The starting design is a 118-residue nanobody (VHH) that rests all three CDR loops against a tail assembly chaperone from Actinomycetes, or possibly one domain of it.

Target: MAILDFKTLLDEAEKAPAVELKGIKGESIKLRKFENLPGADFKAVLKYIDIIQDDKVSEAGKIDAMDKCLVAAADKKDALKLALEKLPMGARNKVFGVWMEDGEAGNS

Starting nanobody: QVQLVESGGGLVRPGGSLRLSCAASGSDLILLPGGWYRQAPGKQRELVARIDLMVITEYADSVKGRFTISRDNAKNAVYLQMNSLKPEDTAVYYCNALILRLKAEYYWGQGTQVTVSS

Predicted structure:
Amino acid sequence: MAILDFKTLLDEAEKAPAVELKGIKGESIKLRKFENLPGADFKAVLKYIDIIQDDKVSEAGKIDAMDKCLVAAADKKDALKLALEKLPMGARNKVFGVWMEDGEAGNS
Amino acid sequence: QVQLVESGGGLVRPGGSLRLSCAASGSDLILLPGGWYRQAPGKQRELVARIDLMVITEYADSVKGRFTISRDNAKNAVYLQMNSLKPEDTAVYYCNALILRLKAEYYWGQGTQVTVSS
């Protein structure tokens, strides 16, 4: 008989490596990796990646989708929404790039 | 399983052009950031060009203005247009990309030889 402890599974997910965005009112926000997202958040990320890839979507729409990917990945979603409103476009692109590229170092 | 397949390498004269292609094989995958690295004999592998999902690019200083990276999301492919080739560009060119299926993992291609010689 296999027994799984739900709290243990959640605790392991919270300890998983993440990109950390520091200095937001003295606190930090973690941007979780794809494999560590709750199912609803992972589905949201896939939806917004489709929007980013769609040539028919305006640049403003792609930027909105980029921000929504980050919010879906965040442990503190409301705090990230407010922080993104204050970031200029170049800095927002940098946050998105770092989060996207912080995949597992697959070099075996 | 997932593989990155490079093509387009070959022998070309100085001043010539080549177009490298890298395509991810497999189903139910998304090509995330990807790019090209190169390694000449006796040298370390170095970044040549990289492009992310927002079409933000990065180039090595030695290739700026001569090489152009692009991507085709429908084909899960990344391309490197190499113009004004020099003997110094001679190397094995490797595709590297982050591929999302259940999790995001980096993959390397097998490499394609580019030789620039008279």

Numbering runs sequentially along each chain, not by an antibody scheme. All structures and binding effects here are model predictions, not experimental findings.

CDR1 and CDR2 lie mainly against the target's helices, including I49, I52, M66 and M100, while CDR3 meets target loop residues F34, E35, G103 and E104. Every mutation is in the binder, and each trial modifies the incumbent, the best design so far.

## Trial 1: CDR2 and CDR3

Problem: I56 touches target N93, L98 target E101, and L100 target F34. How would you characterise the effect of I56P, L98R and L100R on binding?

Solution: Strongly unfavourable: predicted binding suffers badly, and no reliable pose emerges. Proline may strain CDR2, or the arginines may disrupt nonpolar packing, but these effects cannot be separated.

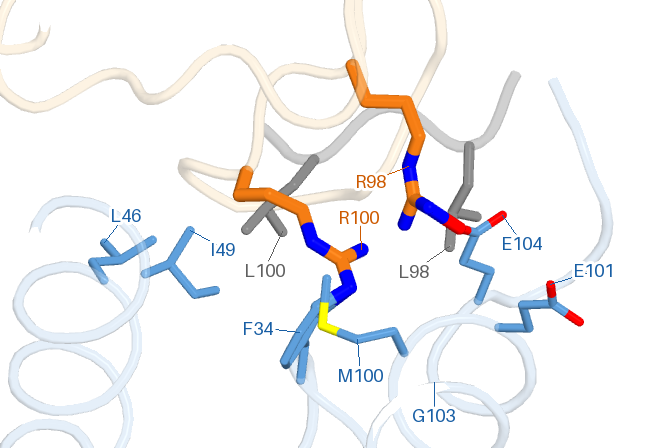
L100R and L98R near target F34, M100 and E101, with old side chains gray, new ones orange and target residues blue. Only one of the repeated predictions is pictured each time, with dashes for its possible hydrogen bonds; the text goes by what most predictions agree on, which may be fewer bonds.

## Trial 2: CDR1 and CDR3

Problem: I30 contacts target I49, and L100 target F34. Y106 lies against target G103 and E104 and hydrogen-bonds to the target's E101 backbone. Should I expect I30A, L100F and Y106V to leave binding intact?

Solution: Expect a large change for the worse. The model cannot place this binder with confidence. Two contacting side chains shrink while another grows, so the fit may suffer in several places.

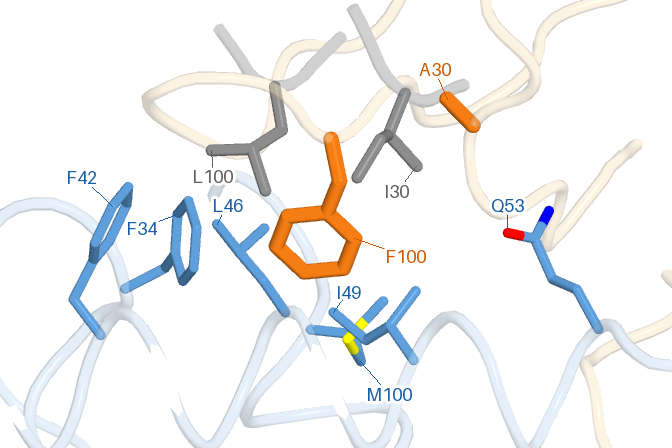
L100F and I30A with target F34, L46 and I49.

## Trial 3: two arginines

Problem: R50 forms a salt bridge with target E101, and R101 grazes target F42. Would you expect R50K and R101L to destabilise the complex?

Solution: Yes, it is likely much less stable, and its pose is uncertain. Lysine keeps the charge but may lack arginine's reach and bonding geometry, though R101L could also be responsible.

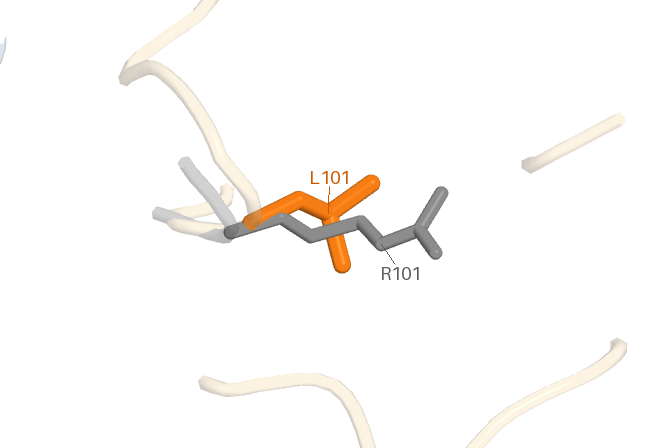
R101L laid onto the earlier design's pose, with no target residue close enough to draw.

## Trial 4: position 100

Problem: L100 sits against the ring of target F34. How does L100G affect binding?

Solution: Predicted binding suffers severely, with no dependable pose. Glycine removes the side chain and adds flexibility, so the hydrophobic contact is presumably lost and CDR3 may loosen.

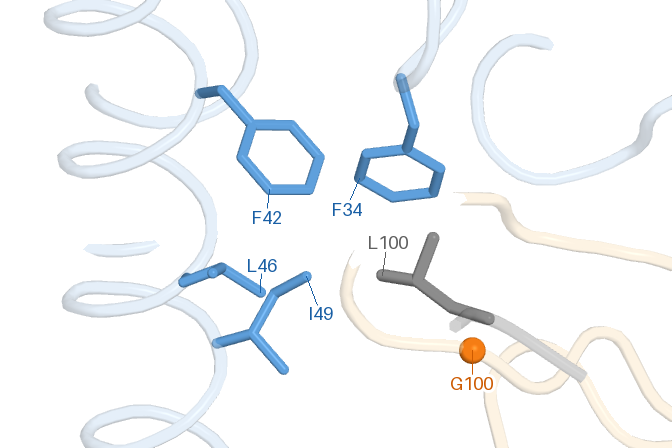
L100G with target F34, F42, L46 and I49.

## Trial 5: positions 30 and 100

Problem: I30 meets target I49, and L100 meets target F34. Should I expect I30L and L100H to preserve binding or change it?

Solution: They change predicted binding much for the worse, leaving the placement unresolved. A polar, flat histidine seems a poor substitute for leucine, but the altered branching at position 30 may contribute.

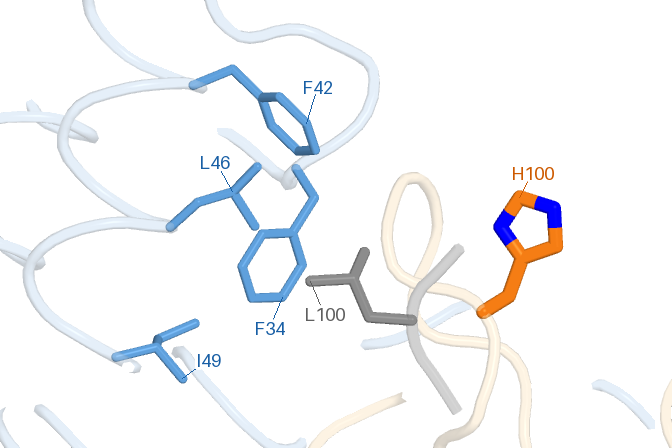
L100H laid onto the earlier design's pose, near target F34, L46 and I49.

## Trial 6: position 32

Problem: L32, in CDR1, touches target F34 and M100. Would you expect L32F to destabilise the complex?

Solution: Yes, the predicted destabilisation is large, and no convincing pose is found. Phenylalanine is still hydrophobic, so its bulk and rigid shape are the likelier difficulty.

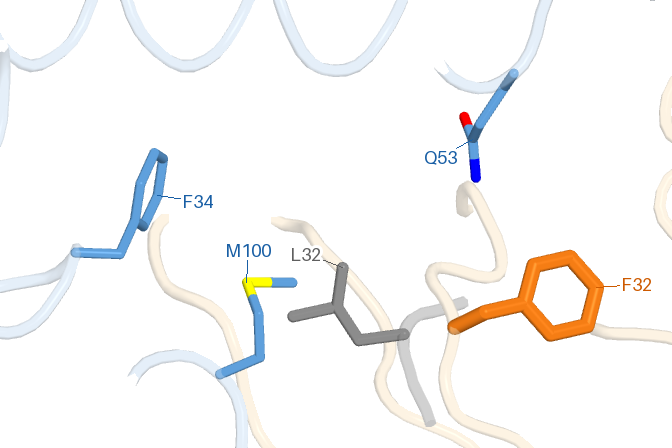
L32F with target F34, Q53 and M100.

## Trial 7: position 56

Problem: I56, in CDR2, rests against target N93. How would you characterise the effect of I56F?

Solution: Neutral: predicted binding is essentially unaltered, and the incumbent stays. F56 only brushes target N93, while binder M54 gains contact with target I63. The two changes may offset each other.

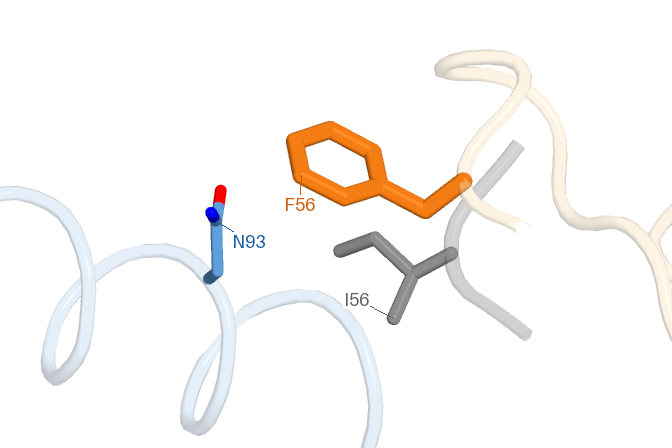
I56F beside target N93.

## Trial 8: all three loops

Problem: I30 touches target I49, D52 lies near the like charge of target E101, and A104 contacts target F34. Should I expect I30Y, D52S and A104R to leave binding intact?

Solution: Expect a change for the better; all three mutations enter the incumbent. Y30 lies against target L46, I49 and D50, hydrogen-bonding to D50. S52 scarcely reaches target E101. R104 makes a salt bridge and a backbone hydrogen bond with target E35, bonds to the backbone of target W99 and M100, and leans on M100.

The pose shifts: binder L53 gains target F96, while L32 loses target F34 and P33 loses target M100. New polar bonds and reduced repulsion plausibly suit this acidic surface, but no single mutation can take the credit.

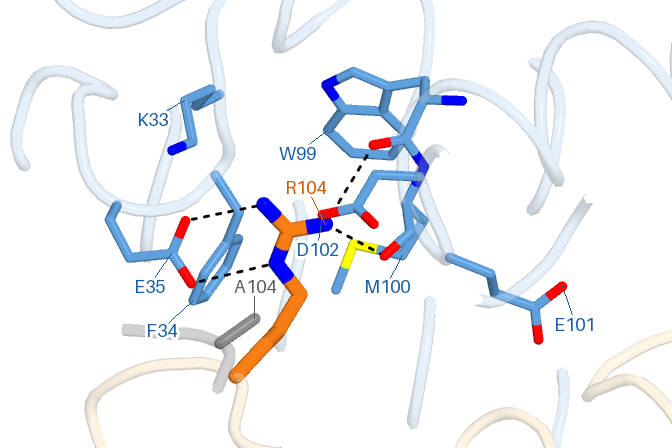
A104R with target F34, E35, W99 and M100.

## Trial 9: positions 32 and 33

Problem: L32 now contacts target M100, and P33 target E101. Would you expect L32E and P33A to destabilise the complex?

Solution: Yes, likely by a wide margin, and the model settles on no trustworthy pose. Glutamate would bring negative charge against a methionine and near target E101, although losing proline might also matter.

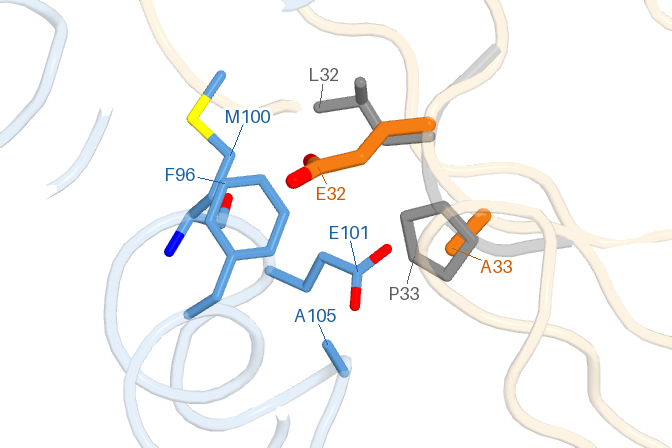
L32E and P33A laid onto the earlier design's pose, near target F96, M100 and E101.

## Trial 10: positions 30 and 32

Problem: Y30 covers target L46, I49 and D50 and hydrogen-bonds to D50, while L32 touches target M100. How do Y30E and L32K affect binding?

Solution: Very unfavourably: predicted binding falls and the pose is uncertain. Both mutations put charges on largely nonpolar contacts, and E30 may also repel target D50.

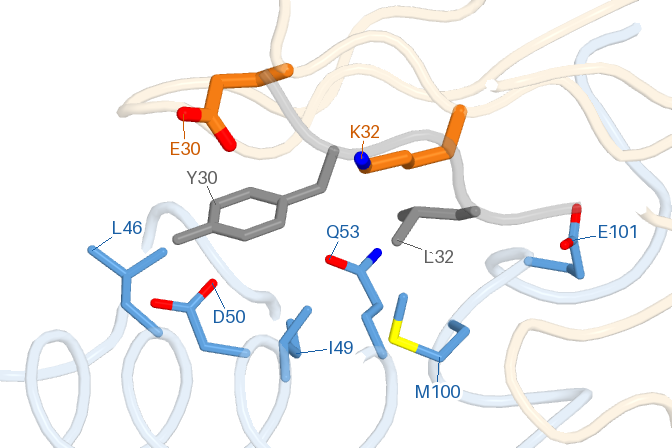
Y30E and L32K with target L46, I49, D50 and M100.

## Trial 11: position 30

Problem: Y30 lies along the target helix at L46, I49 and D50, with a hydrogen bond to D50. Should I expect Y30K to preserve binding or change it?

Solution: It changes predicted binding greatly for the worse. K30 touches target Q53 instead and forms no salt bridge with target D50. Binder L32 loses target M100, which P33 now contacts; L98 moves from target E101 to M100; and L100 gains target L46. Tyrosine's ring and hydroxyl apparently offer more here than a complementary charge.

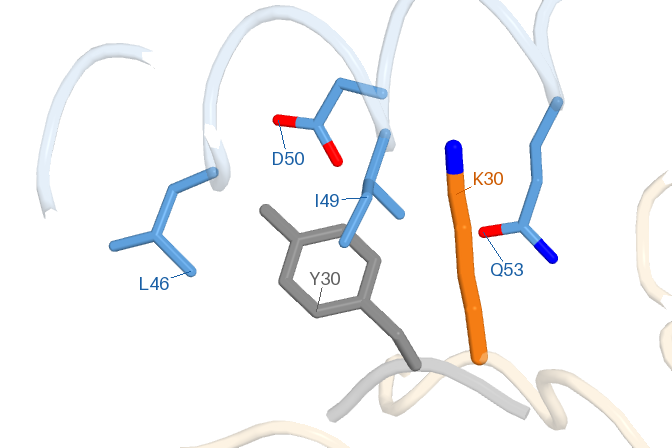
Y30K with target L46, I49, D50 and Q53.

## Trial 12: positions 30 and 104

Problem: Y30 bonds to target D50, and R104 to target E35 and the backbone of target W99 and M100. Would you expect Y30I and R104E to destabilise the complex?

Solution: Yes, it is likely far less stable, with no credible pose. The starting isoleucine has no hydroxyl to offer, and glutamate would face target E35 with a like charge. Either could contribute.

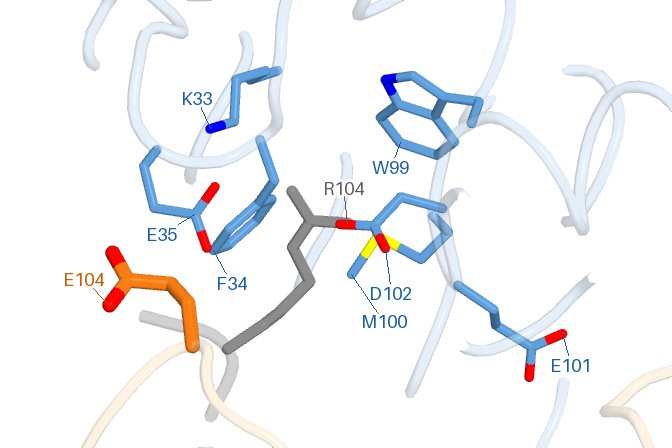
R104E laid onto the earlier design's pose, near target E35, W99 and M100.

## Trial 13: position 100

Problem: L100 still touches target F34. How would you characterise the effect of L100A?

Solution: Strongly unfavourable: predicted binding suffers, and the binder cannot be placed reliably. Alanine is less flexible than glycine yet also fares badly, suggesting that leucine's nonpolar bulk is what matters.

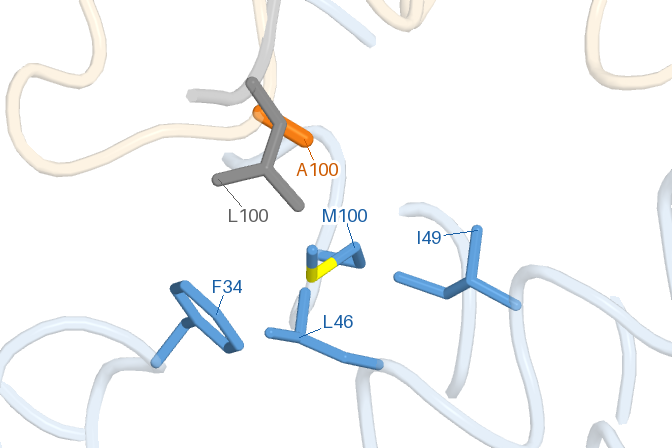
L100A laid onto the earlier design's pose, near target F34, L46, I49 and M100.

## Trial 14: position 105

Problem: E105, in CDR3, has no steady contact with the target. Should I expect E105R to leave binding intact?

Solution: Expect a change for the better, and the incumbent takes up E105R. R105 touches target G106. Binder R104 and Y106 both gain backbone-to-backbone hydrogen bonds with target E104, and Y106 gains contact with target G103. R105 makes no salt bridge, but reversing the charge probably helps CDR3 lie along the target's acidic tail.

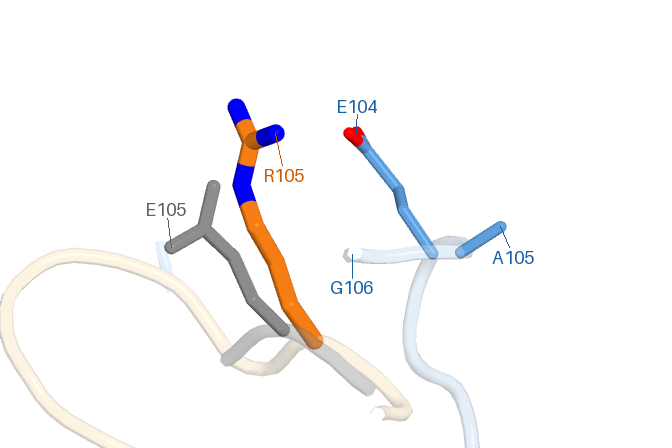
E105R with target E104, A105 and G106.

## Trial 15: positions 30, 50 and 104

Problem: Y30 hydrogen-bonds to target D50, and R50 pairs with target E101. R104 pairs with target E35 and bonds to the target backbone at W99, M100, D102 and E104. Would you expect Y30Q, R50Y and R104W to destabilise the complex?

Solution: Yes, the predicted loss is large, and no firm pose remains. Neither replacement for arginine can form a salt bridge, and glutamine lacks tyrosine's ring. Their separate costs are unknown.

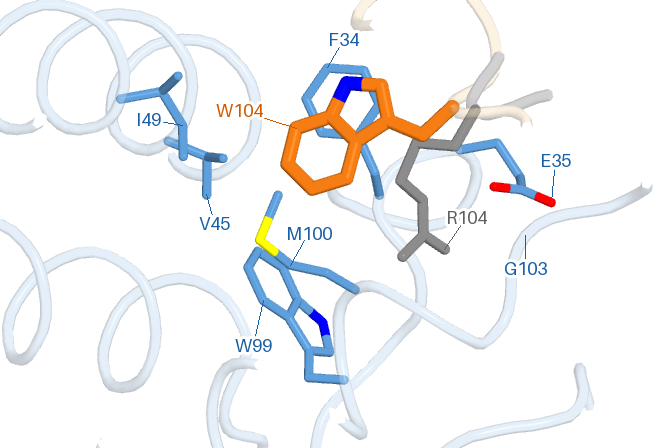
R104W with target F34, E35, W99 and M100.

## Trial 16: positions 28 and 33

Problem: D28, in CDR1, makes no lasting target contact, and P33 touches target E101. How do D28I and P33A affect binding?

Solution: Favourably: predicted binding improves, and both join the incumbent. I28 still makes no steady contact, and A33 keeps target E101. Binder Y30 gains a hydrogen bond to the backbone of target L46, and R104 gains packing against target E35, while L31 loses a backbone hydrogen bond to target Q53.

The mutated residues' own contacts do not explain the gain; less negative charge or a more adaptable CDR1 might. In hindsight, L32E looks the likelier cause of the loss in trial 9.

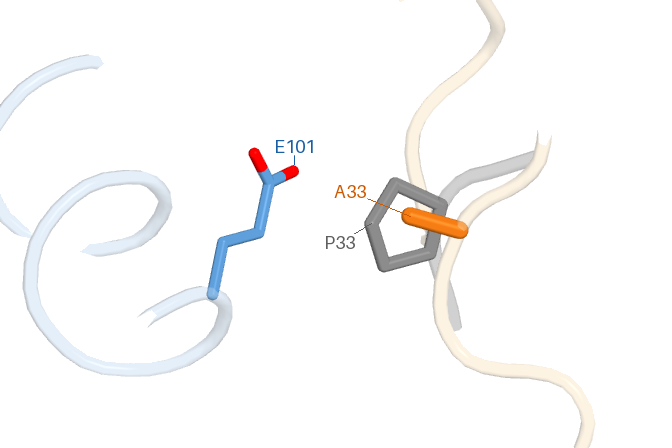
P33A beside target E101.

## Trial 17: position 32

Problem: L32 rests against target M100. Should I expect L32A to preserve binding or change it?

Solution: Expect a large change for the worse. A32 still touches target M100, which binder L53 now also reaches, and R105 gains target E104. However, R104 loses its salt bridge, backbone hydrogen bond and packing with target E35. Since phenylalanine also fares poorly, leucine's size may set the spacing for the wider interface.

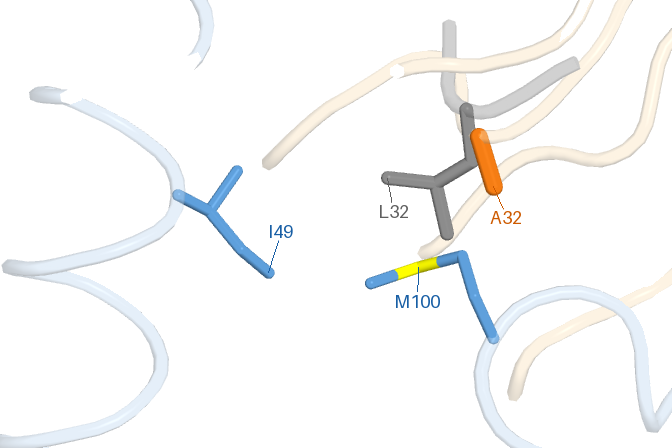
L32A with target I49 and M100.

## Trial 18: position 100

Problem: L100 lies against target F34. Would you expect L100D to destabilise the complex?

Solution: Yes, it is likely destabilised severely, with no reliable placement. Aspartate is shorter than leucine and would probably bury a charge in a hydrophobic patch.

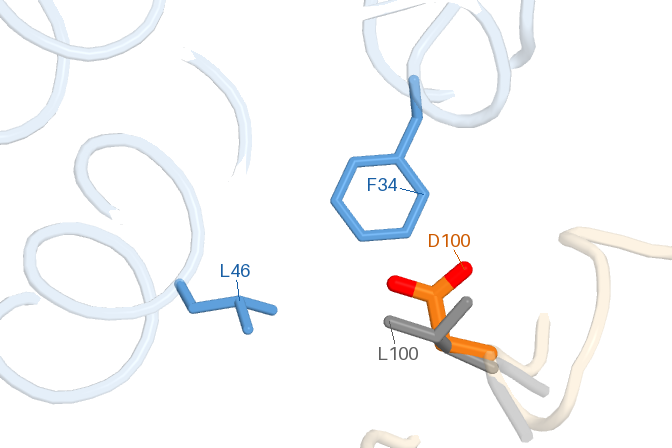
L100D with target F34 and L46.

## What the predictions favor

The best design overall comes from trial 16 and carries D28I, I30Y, P33A, D52S, A104R and E105R. Its predicted binding is far better than the start's, and its interface is modelled with confidence.

Final nanobody: QVQLVESGGGLVRPGGSLRLSCAASGSILYLLAGGWYRQAPGKQRELVARISLMVITEYADSVKGRFTISRDNAKNAVYLQMNSLKPEDTAVYYCNALILRLKRRYYWGQGTQVTVSS

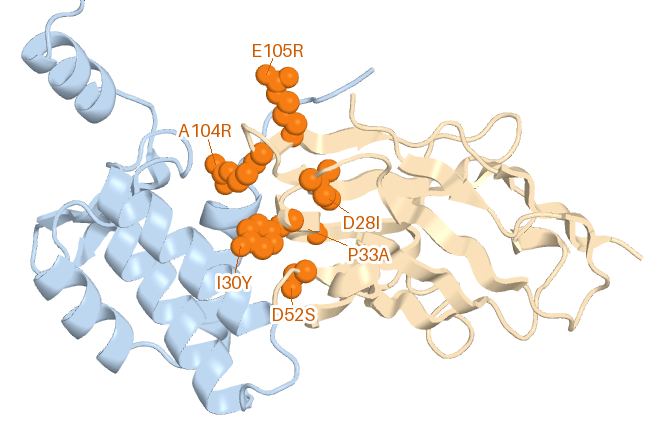
The whole final complex, with the target pale blue, the binder pale orange and side chains that differ from the start as orange spheres.

The predictions favor closely fitted hydrophobic side chains: leucine at binder position 100 against target F34, and at 32 against target M100. Every variant altering either leucine fares far worse. Binder L53 and M54 cover target I52, F96 and their neighbours, though neither is varied. Position 30 suits tyrosine, which both lies against target I49 and hydrogen-bonds to target D50.

Around the target's acidic residues, the predictions favor arginine: at binder position 50 for target E101, at 104 for target E35 and the nearby backbone, and at 105 beside the tail, where binder Y106 adds backbone hydrogen bonds. Only the arginine at 105 is tested alone. Position 56 tolerates phenylalanine, and 33 accepts alanine alongside D28I.

They argue against shrinking or enlarging the two leucines, placing acids opposite the target's acids, and putting charge of either sign at positions 30, 32 or 100.